Biochemist: The target is a rhodanese domain-containing protein from a Hyphomicrobiales bacterium.

Target sequence: MTFKIVALEDIGSDTLLDVREIGEFEAGCFDNAQHVALSKLSLTVDVMQEFDKTHTYILYCVKGMRARNAAQIMRDGGFENVCLLDRGYA

Starting nanobody, numbered sequentially along the chain: QVQLQESGGGLVQAGGSLRLSCAASGSTISDYDVGWYRQAPGKQREFVAISDSGLNLEAGSVKGRFTISRDNAKNTVYLQMNSLEPEDTAVYYCNVLVEFRQYWGQGTQVTVSA

Here is the predicted structure of the unmutated complex.
Amino acid sequence: MTFKIVALEDIGSDTLLDVREIGEFEAGCFDNAQHVALSKLSLTVDVMQEFDKTHTYILYCVKGMRARNAAQIMRDGGFENVCLLDRGYA
Amino acid sequence: QVQLQESGGGLVQAGGSLRLSCAASGSTISDYDVGWYRQAPGKQREFVAISDSGLNLEAGSVKGRFTISRDNAKNTVYLQMNSLEPEDTAVYYCNVLVEFRQYWGQGTQVTVSA
Repeated sequence: MTFKIVALEDIGSDTLLDVREIGEFEAGCFDNAQHVALSKLSLTVDVMQEFDKTHTYILYCVKGMRARNAAQIMRDGGFENVCLLDRGYA
Repeated sequence: QVQLQESGGGLVQAGGSLRLSCAASGSTISDYDVGWYRQAPGKQREFVAISDSGLNLEAGSVKGRFTISRDNAKNTVYLQMNSLEPEDTAVYYCNVLVEFRQYWGQGTQVTVSA
């Protein structure tokens, strides 16, 4: 379970994914983040079936464990470029 | 720097229960994400339950049957496993994430017989 870590300052046009629960996301998130809760993703990667698997996604949560697990699910589901953000949002 | 020791595994019949423990030393784990993972022979390690920032989350395959908890005074993480099925047979590992560094225990075997 090894993933590239990307600094927030370096994300450019890549997609930030917030994998926290919806209530956390609605209370606040990084600008331009998209949301896919780990709780949903752990049931089926098909919740992301409309996402382009060749794009680069940079995942975050609060302290990293949810993001790491979500990243592994996406990688196993055929996502080609899955990274972790160097920080979380609380 | 963190040392983790799992215990509580064993042989149990389907429908039974076990509680796994993960004692941590070398550092206090109360402020860090902790999790339980399992690995069946020939399979990749998969998460089972995590305790993250006051939120407990179980993998869909064990939701409603397994519960993660902590006792911060004992620097220990637990996994309560109810309604066990043969498919739950695996080595169970605890994990602590300190910044971006993962620390793993040695694992404890759980075997569920039909």

Structural biologist: All structures and binding outcomes here are computed, with no experiments behind them.

Biochemist: What happens with leucine in place of both Asp52 and Ser53 in the binder's CDR2?

Structural biologist: Asp52 forms a salt bridge with target Arg66, and Ser53 rests against target Val62. Predicted affinity falls sharply. No reliable binding pose emerges, plausibly because leucine cannot balance the arginine's charge, though either mutation could contribute.

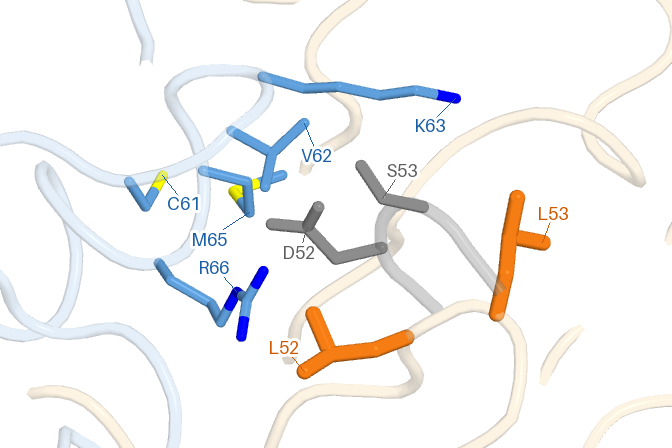
Leucines in place of Asp52 and Ser53 near target Val62 and Arg66, with old side chains gray, new ones orange and target residues blue. Throughout, dashed lines are the polar contacts of just the one model drawn; the description keeps to bonds found in a majority of the models.

Biochemist: What about isoleucine in place of Tyr32, arginine in place of Asn95 and asparagine in place of Phe100?

Structural biologist: Tyr32 and Asn95 only graze target Lys63 and Met65, respectively, while Phe100 in CDR3 lies against target Ile5 and Asp86. The variant scores far below the starting design, which remains our template. Its placement is uncertain, so losing the aromatic ring is just one possible cause.

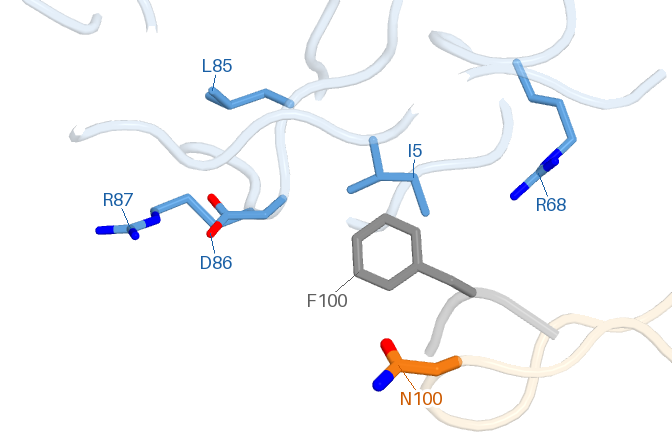
Asparagine in place of Phe100, overlaid on the template's pose near target Ile5 and Asp86.

Biochemist: And valine in place of Leu55, isoleucine in place of Leu57 and proline in place of Ala59?

Structural biologist: In CDR2, Leu55 touches target Arg66, Leu57 touches target Leu38 and Ser39, and Ala59 has no consistent partner. Predicted affinity rises, and this becomes the template. Val55 meets target Glu21 and Arg66, Ile57 meets Leu38 and Arg66, and Pro59 brushes target Ser42. The beta-branched side chains may fit better around the arginine.

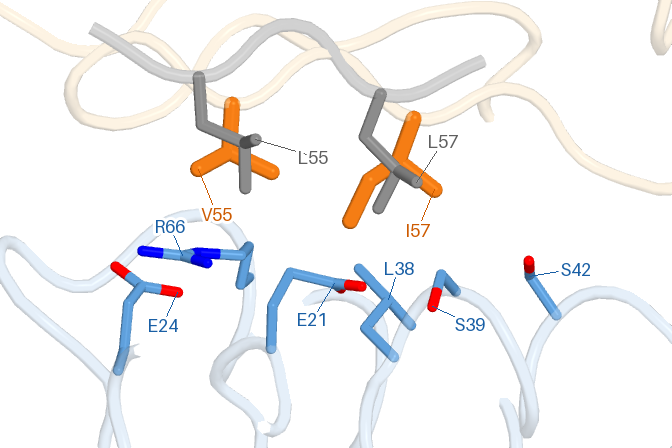
Valine and isoleucine in place of Leu55 and Leu57, beside target Glu21, Leu38 and Arg66.

Biochemist: Suppose we have arginine in place of Asp33, leucine in place of Ile50 and serine in place of Asp52.

Structural biologist: Asp33 in CDR1 hydrogen-bonds to the backbone of target Met65, Asp52 holds target Arg66 by both backbone and side chain, and Ile50 touches both residues. The combination is predicted to be strongly deleterious. It yields no dependable pose, perhaps because it removes two negative charges and adds a positive one beside a basic patch.

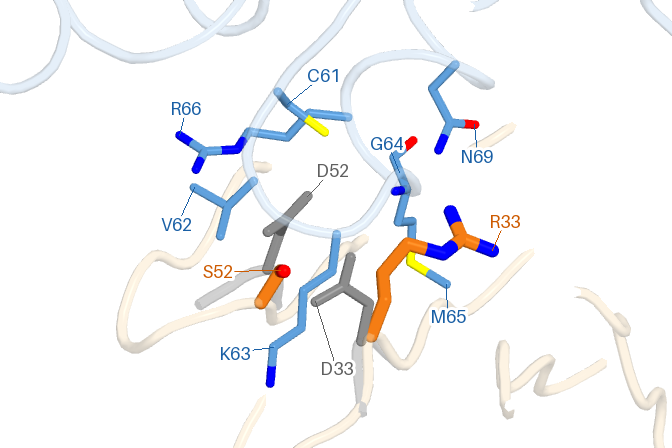
Arginine and serine in place of Asp33 and Asp52, overlaid on the template's pose near target Met65 and Arg66.

Biochemist: How does tyrosine in place of Ile57 fare, with valine in place of Phe100?

Structural biologist: Ile57 contacts target Leu38 and Arg66, while Phe100 covers target Ile5 and Asp86. Predicted affinity decreases. Tyr57 adds hydrogen bonds to target Glu21 and Arg66, but binder Val55 loses touch with that arginine. Val100 keeps a backbone hydrogen bond to target Arg68 without replacing the ring's contacts. The lost packing seems to outweigh the new bonds.

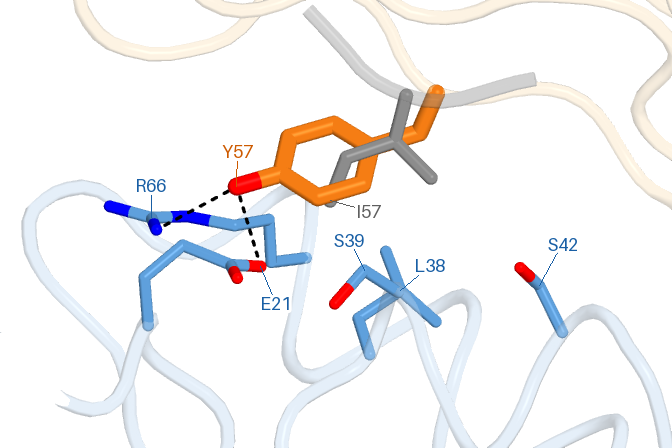
Tyrosine in place of Ile57, among target Glu21, Leu38, Ser39 and Arg66.

Biochemist: What of leucine in place of Asp31, proline in place of Asp52 and methionine in place of Ser53?

Structural biologist: Asp31's backbone bonds to target Lys63, Asp52 pairs with target Arg66, and Ser53 touches target Val62. This scores far below the template. Leu31 and Met53 preserve those contacts, but Pro52 lies against Arg66 with neither salt bridge nor hydrogen bond. Binder Asp33 and Phe100 also lose hydrogen bonds, suggesting a wider disturbance.

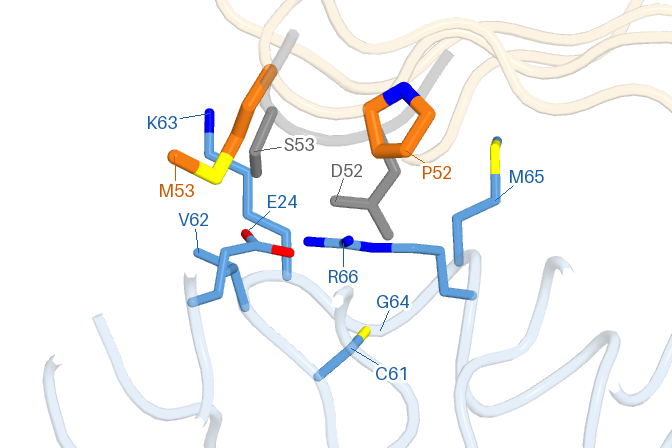
Proline and methionine in place of Asp52 and Ser53, near target Val62 and Arg66.

Biochemist: And leucine in place of Asp33, with tyrosine in place of Ser53?

Structural biologist: Asp33 bonds to the target backbone at Met65, and Ser53 sits against target Val62. Predicted affinity falls steeply, and no convincing complex forms in the model. Leucine's side chain cannot accept that hydrogen bond, a likely cost, although tyrosine may also matter.

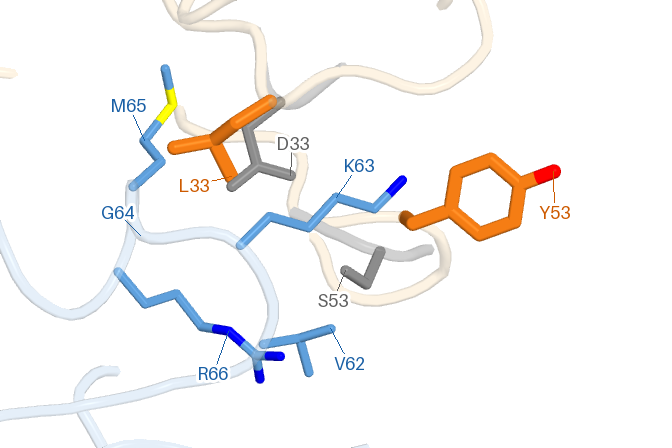
Leucine and tyrosine in place of Asp33 and Ser53, overlaid on the template's pose near target Val62 and Met65.

Biochemist: What follows from tyrosine in place of Asp52 and tryptophan in place of Val55?

Structural biologist: Both original residues contact target Arg66, and Val55 also reaches target Glu21. There is a large decrease in predicted affinity. Tyr52 hydrogen-bonds to Arg66 but offers no charge, and Trp55 finds no stable contact. Bulky rings appear to substitute poorly for a salt bridge and compact packing.

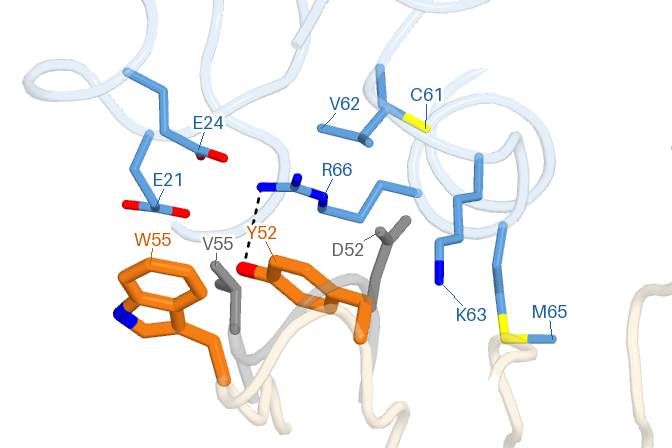
Tyrosine and tryptophan in place of Asp52 and Val55, near target Glu21 and Arg66.

Biochemist: Consider tryptophan in place of Asp31, phenylalanine in place of Val34 and arginine in place of Val55.

Structural biologist: On the target, Asp31 bonds to Lys63, Val34 skims Met65, and Val55 contacts Glu21 and Arg66. The variant scores far below the template. Arg55 gains a salt bridge with target Glu24 but sits near the positive Arg66, while binder positions 31 and 33 lose their hydrogen bonds. Repulsion and a disturbed CDR1 could both contribute.

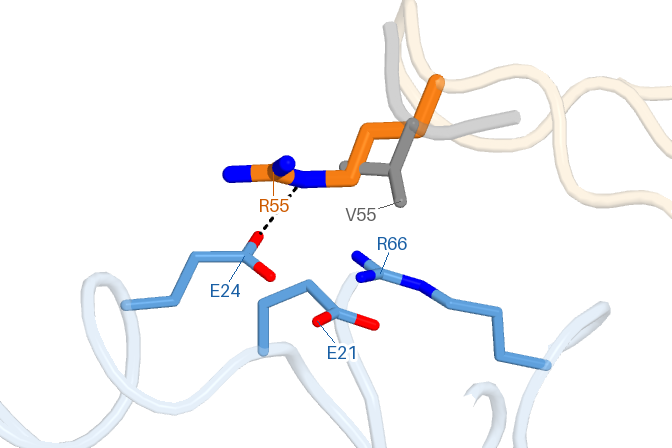
Arginine in place of Val55, beside target Glu21, Glu24 and Arg66.

Biochemist: What about methionine in place of Val34 and glutamate in place of Ile57?

Structural biologist: Val34 lightly touches target Met65, and Ile57 leans on target Leu38 and Arg66. The pair is predicted to be strongly deleterious. Met34 remains peripheral, while Glu57 meets target Leu38 and Ser39 but approaches target Glu21, which probably repels it.

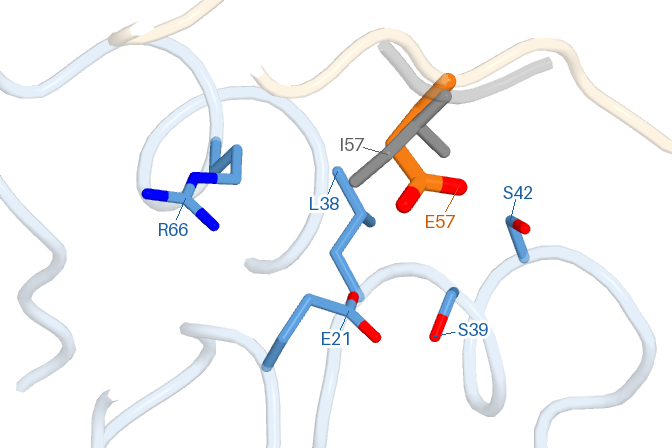
Glutamate in place of Ile57, near target Glu21, Leu38 and Ser39.

Biochemist: And aspartate in place of Ser53, with glycine in place of Glu99?

Structural biologist: Ser53 touches target Val62, and Glu99 in CDR3 has no lasting contact. Predicted affinity increases, so both mutations join the template. Asp53 keeps the Val62 contact, Gly99 grazes target Lys63, and binder Asp33 now touches that lysine too. Another acid may suit this basic stretch, but Asp53 also approaches the negative target Glu24, so the contacts give no clear explanation.

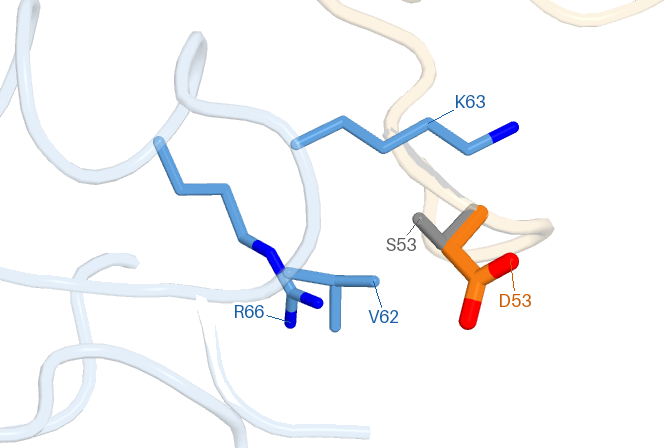
Aspartate in place of Ser53, near target Val62, Lys63 and Arg66.

Biochemist: How about aspartate in place of Thr28 and valine in place of Gly54?

Structural biologist: Neither original residue consistently reaches the target. The variant scores above the template and replaces it. Asp28 still has no partner, but Val54 settles against target Glu24. Binder Asp53 escapes that glutamate's charge and forms a salt bridge with target Lys63. These gains may outweigh binder Asp33 losing its Lys63 contact and Asp52 losing its bond to the backbone of target Arg66.

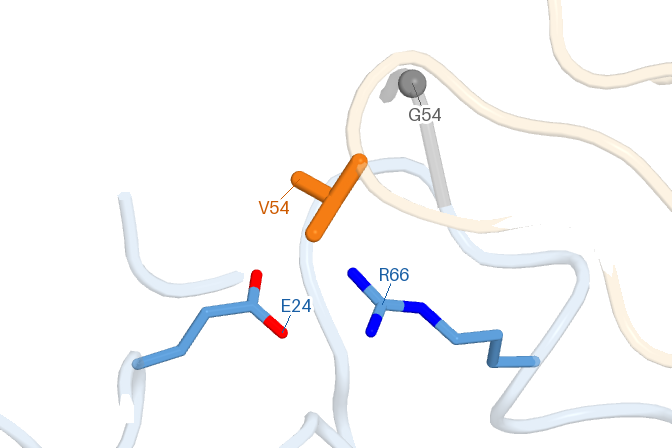
Valine in place of Gly54, near target Glu24 and Arg66.

Biochemist: What happens in CDR3 with aspartate in place of Asn95 and phenylalanine in place of Leu97?

Structural biologist: Asn95 hardly reaches target Met65, while Leu97 nestles against target Gly64, Met65 and Arg68. Predicted affinity falls sharply. The replacements keep the same neighbors, but binder Asp33 and Phe100 lose their hydrogen bonds. The larger ring may wedge the surfaces apart, though the added charge could also be responsible.

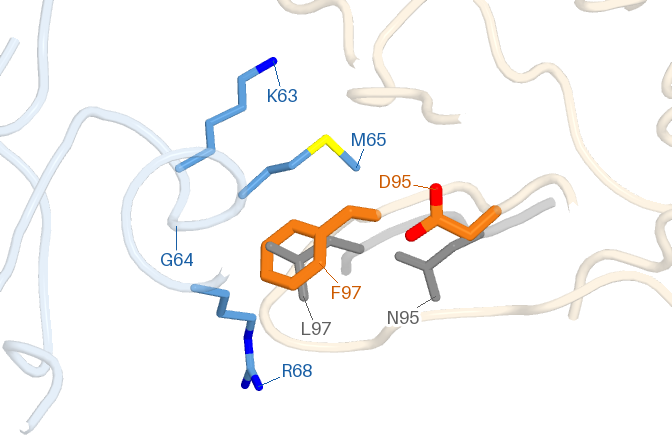
Aspartate and phenylalanine in place of Asn95 and Leu97, near target Gly64, Met65 and Arg68.

Biochemist: And serine in place of Ile50, with tyrosine in place of Glu58?

Structural biologist: Ile50 contacts target Met65 and Arg66, and Glu58 brushes target Ser42. The pair is predicted to be roughly neutral, so the template stays. Ser50 keeps only the Met65 contact, while Tyr58's backbone hydrogen-bonds to Ser42. A loss and a gain may cancel.

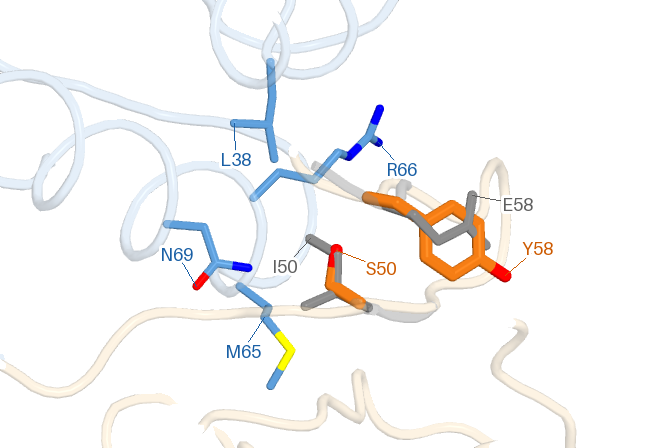
Serine and tyrosine in place of Ile50 and Glu58, shown with target Leu38, Met65 and Arg66.

Biochemist: What about proline in place of Gly35 and threonine in place of both Ile50 and Ile57?

Structural biologist: Gly35 just reaches target Met65, and the isoleucines together cover target Leu38, Ser39, Met65 and Arg66. Predicted affinity decreases greatly, with no trustworthy pose to inspect. Proline might distort its strand, and the threonines offer less hydrophobic surface.

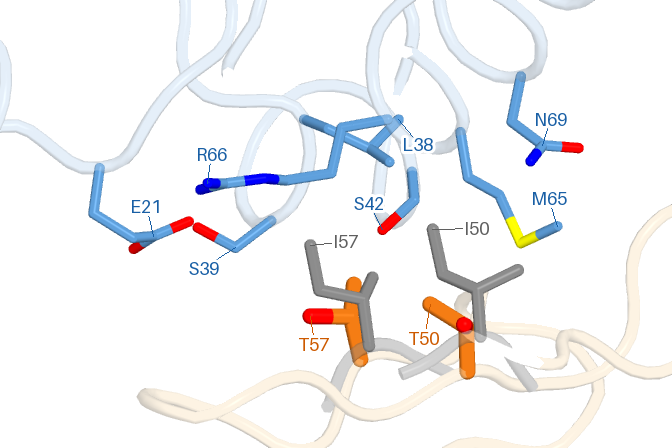
Threonines in place of Ile50 and Ile57, overlaid on the template's pose near target Leu38, Met65 and Arg66.

Biochemist: How does glutamine in place of Ile50 do, with tryptophan in place of Asp53?

Structural biologist: Ile50 lies against target Met65 and Arg66, and Asp53 pairs with target Lys63. This scores below the template. Gln50 keeps both contacts and adds a hydrogen bond to Arg66's backbone, but Trp53 has no regular partner. The missing salt bridge is the likelier cost.

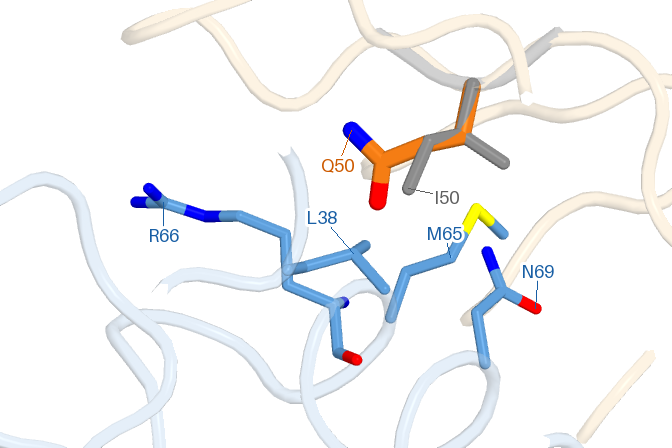
Glutamine in place of Ile50, beside target Met65 and Arg66.

Biochemist: And valine in place of Asp31, with asparagine in place of Phe100?

Structural biologist: Their backbones bond to target Lys63 and Arg68, respectively, and Phe100 also covers target Ile5 and Asp86. Predicted affinity falls a long way. The binder cannot be placed reliably, but the result fits a role for the ring, since every variant lacking it scores lower.

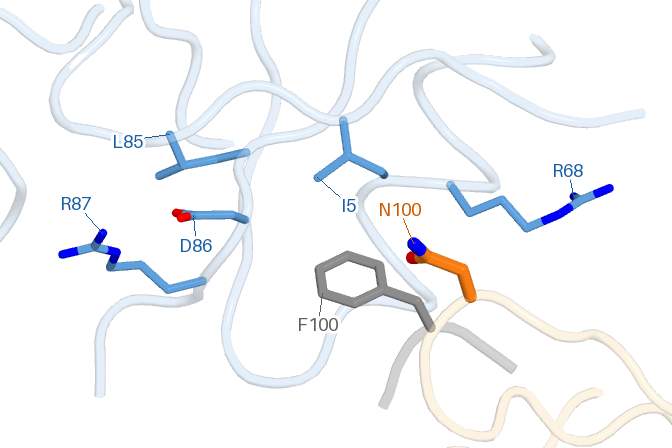
Asparagine in place of Phe100, near target Ile5, Arg68 and Asp86.

Biochemist: What about tyrosine in place of Asp33 and glutamine in place of Leu97?

Structural biologist: Asp33 bonds to target Met65's backbone, and Leu97 contacts target Gly64, Met65 and Arg68. These mutations are predicted to be strongly deleterious. No clear pose emerges, possibly because both polar and hydrophobic recognition around Met65 suffer.

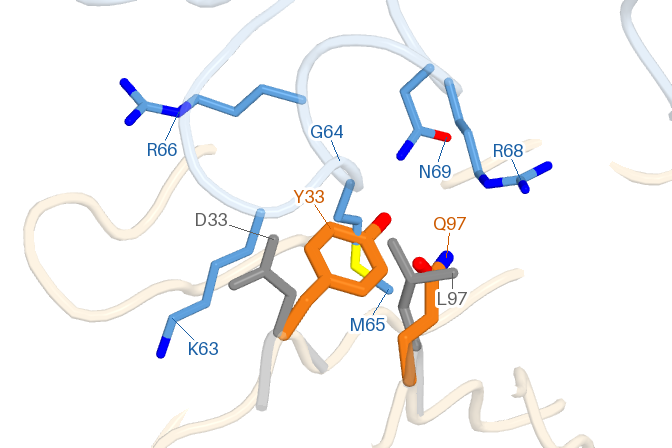
Tyrosine and glutamine in place of Asp33 and Leu97, overlaid on the template's pose near target Gly64, Met65 and Arg68.

Biochemist: Which design comes out best overall?

Structural biologist: The template carrying Asp28, Asp53, Val54, Val55, Ile57, Pro59 and Gly99. It scores far above the starting nanobody, and its interface is predicted with confidence.

Final sequence: QVQLQESGGGLVQAGGSLRLSCAASGSDISDYDVGWYRQAPGKQREFVAISDDVVNIEPGSVKGRFTISRDNAKNTVYLQMNSLEPEDTAVYYCNVLVGFRQYWGQGTQVTVSA

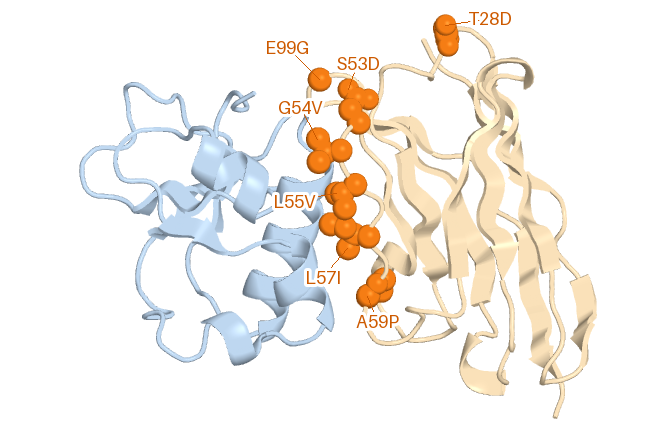
The final complex, with the target pale blue, the binder pale orange and side chains that differ from the start as orange spheres.

Biochemist: So what does this target want from a binder?

Structural biologist: The predictions favor short acidic side chains facing the target stretch from Lys63 to Arg66. Binder Asp33 accepts a hydrogen bond from Met65's backbone, Asp52 pairs with Arg66, and Asp53 pairs with Lys63.

Around these, they favor aliphatic packing: binder Val54 on target Glu24, Val55 and Ile57 around target Arg66, and Leu97 against target Gly64, Met65 and Arg68. An aromatic ring at binder position 100 covers target Ile5 and Asp86. Position 50 appears more tolerant, accepting serine in one pairing. The binder's framework residues Tyr37 and Phe47 contact target Asn69, though no variant tests them.

The predictions disfavor replacing binder Asp33 or Asp52, shrinking Phe100, putting large rings at 55 or 97, and placing a positive charge at 55 or a negative one at 57, next to like charges on the target. Because the mutations always come in groups, each of these preferences remains an inference.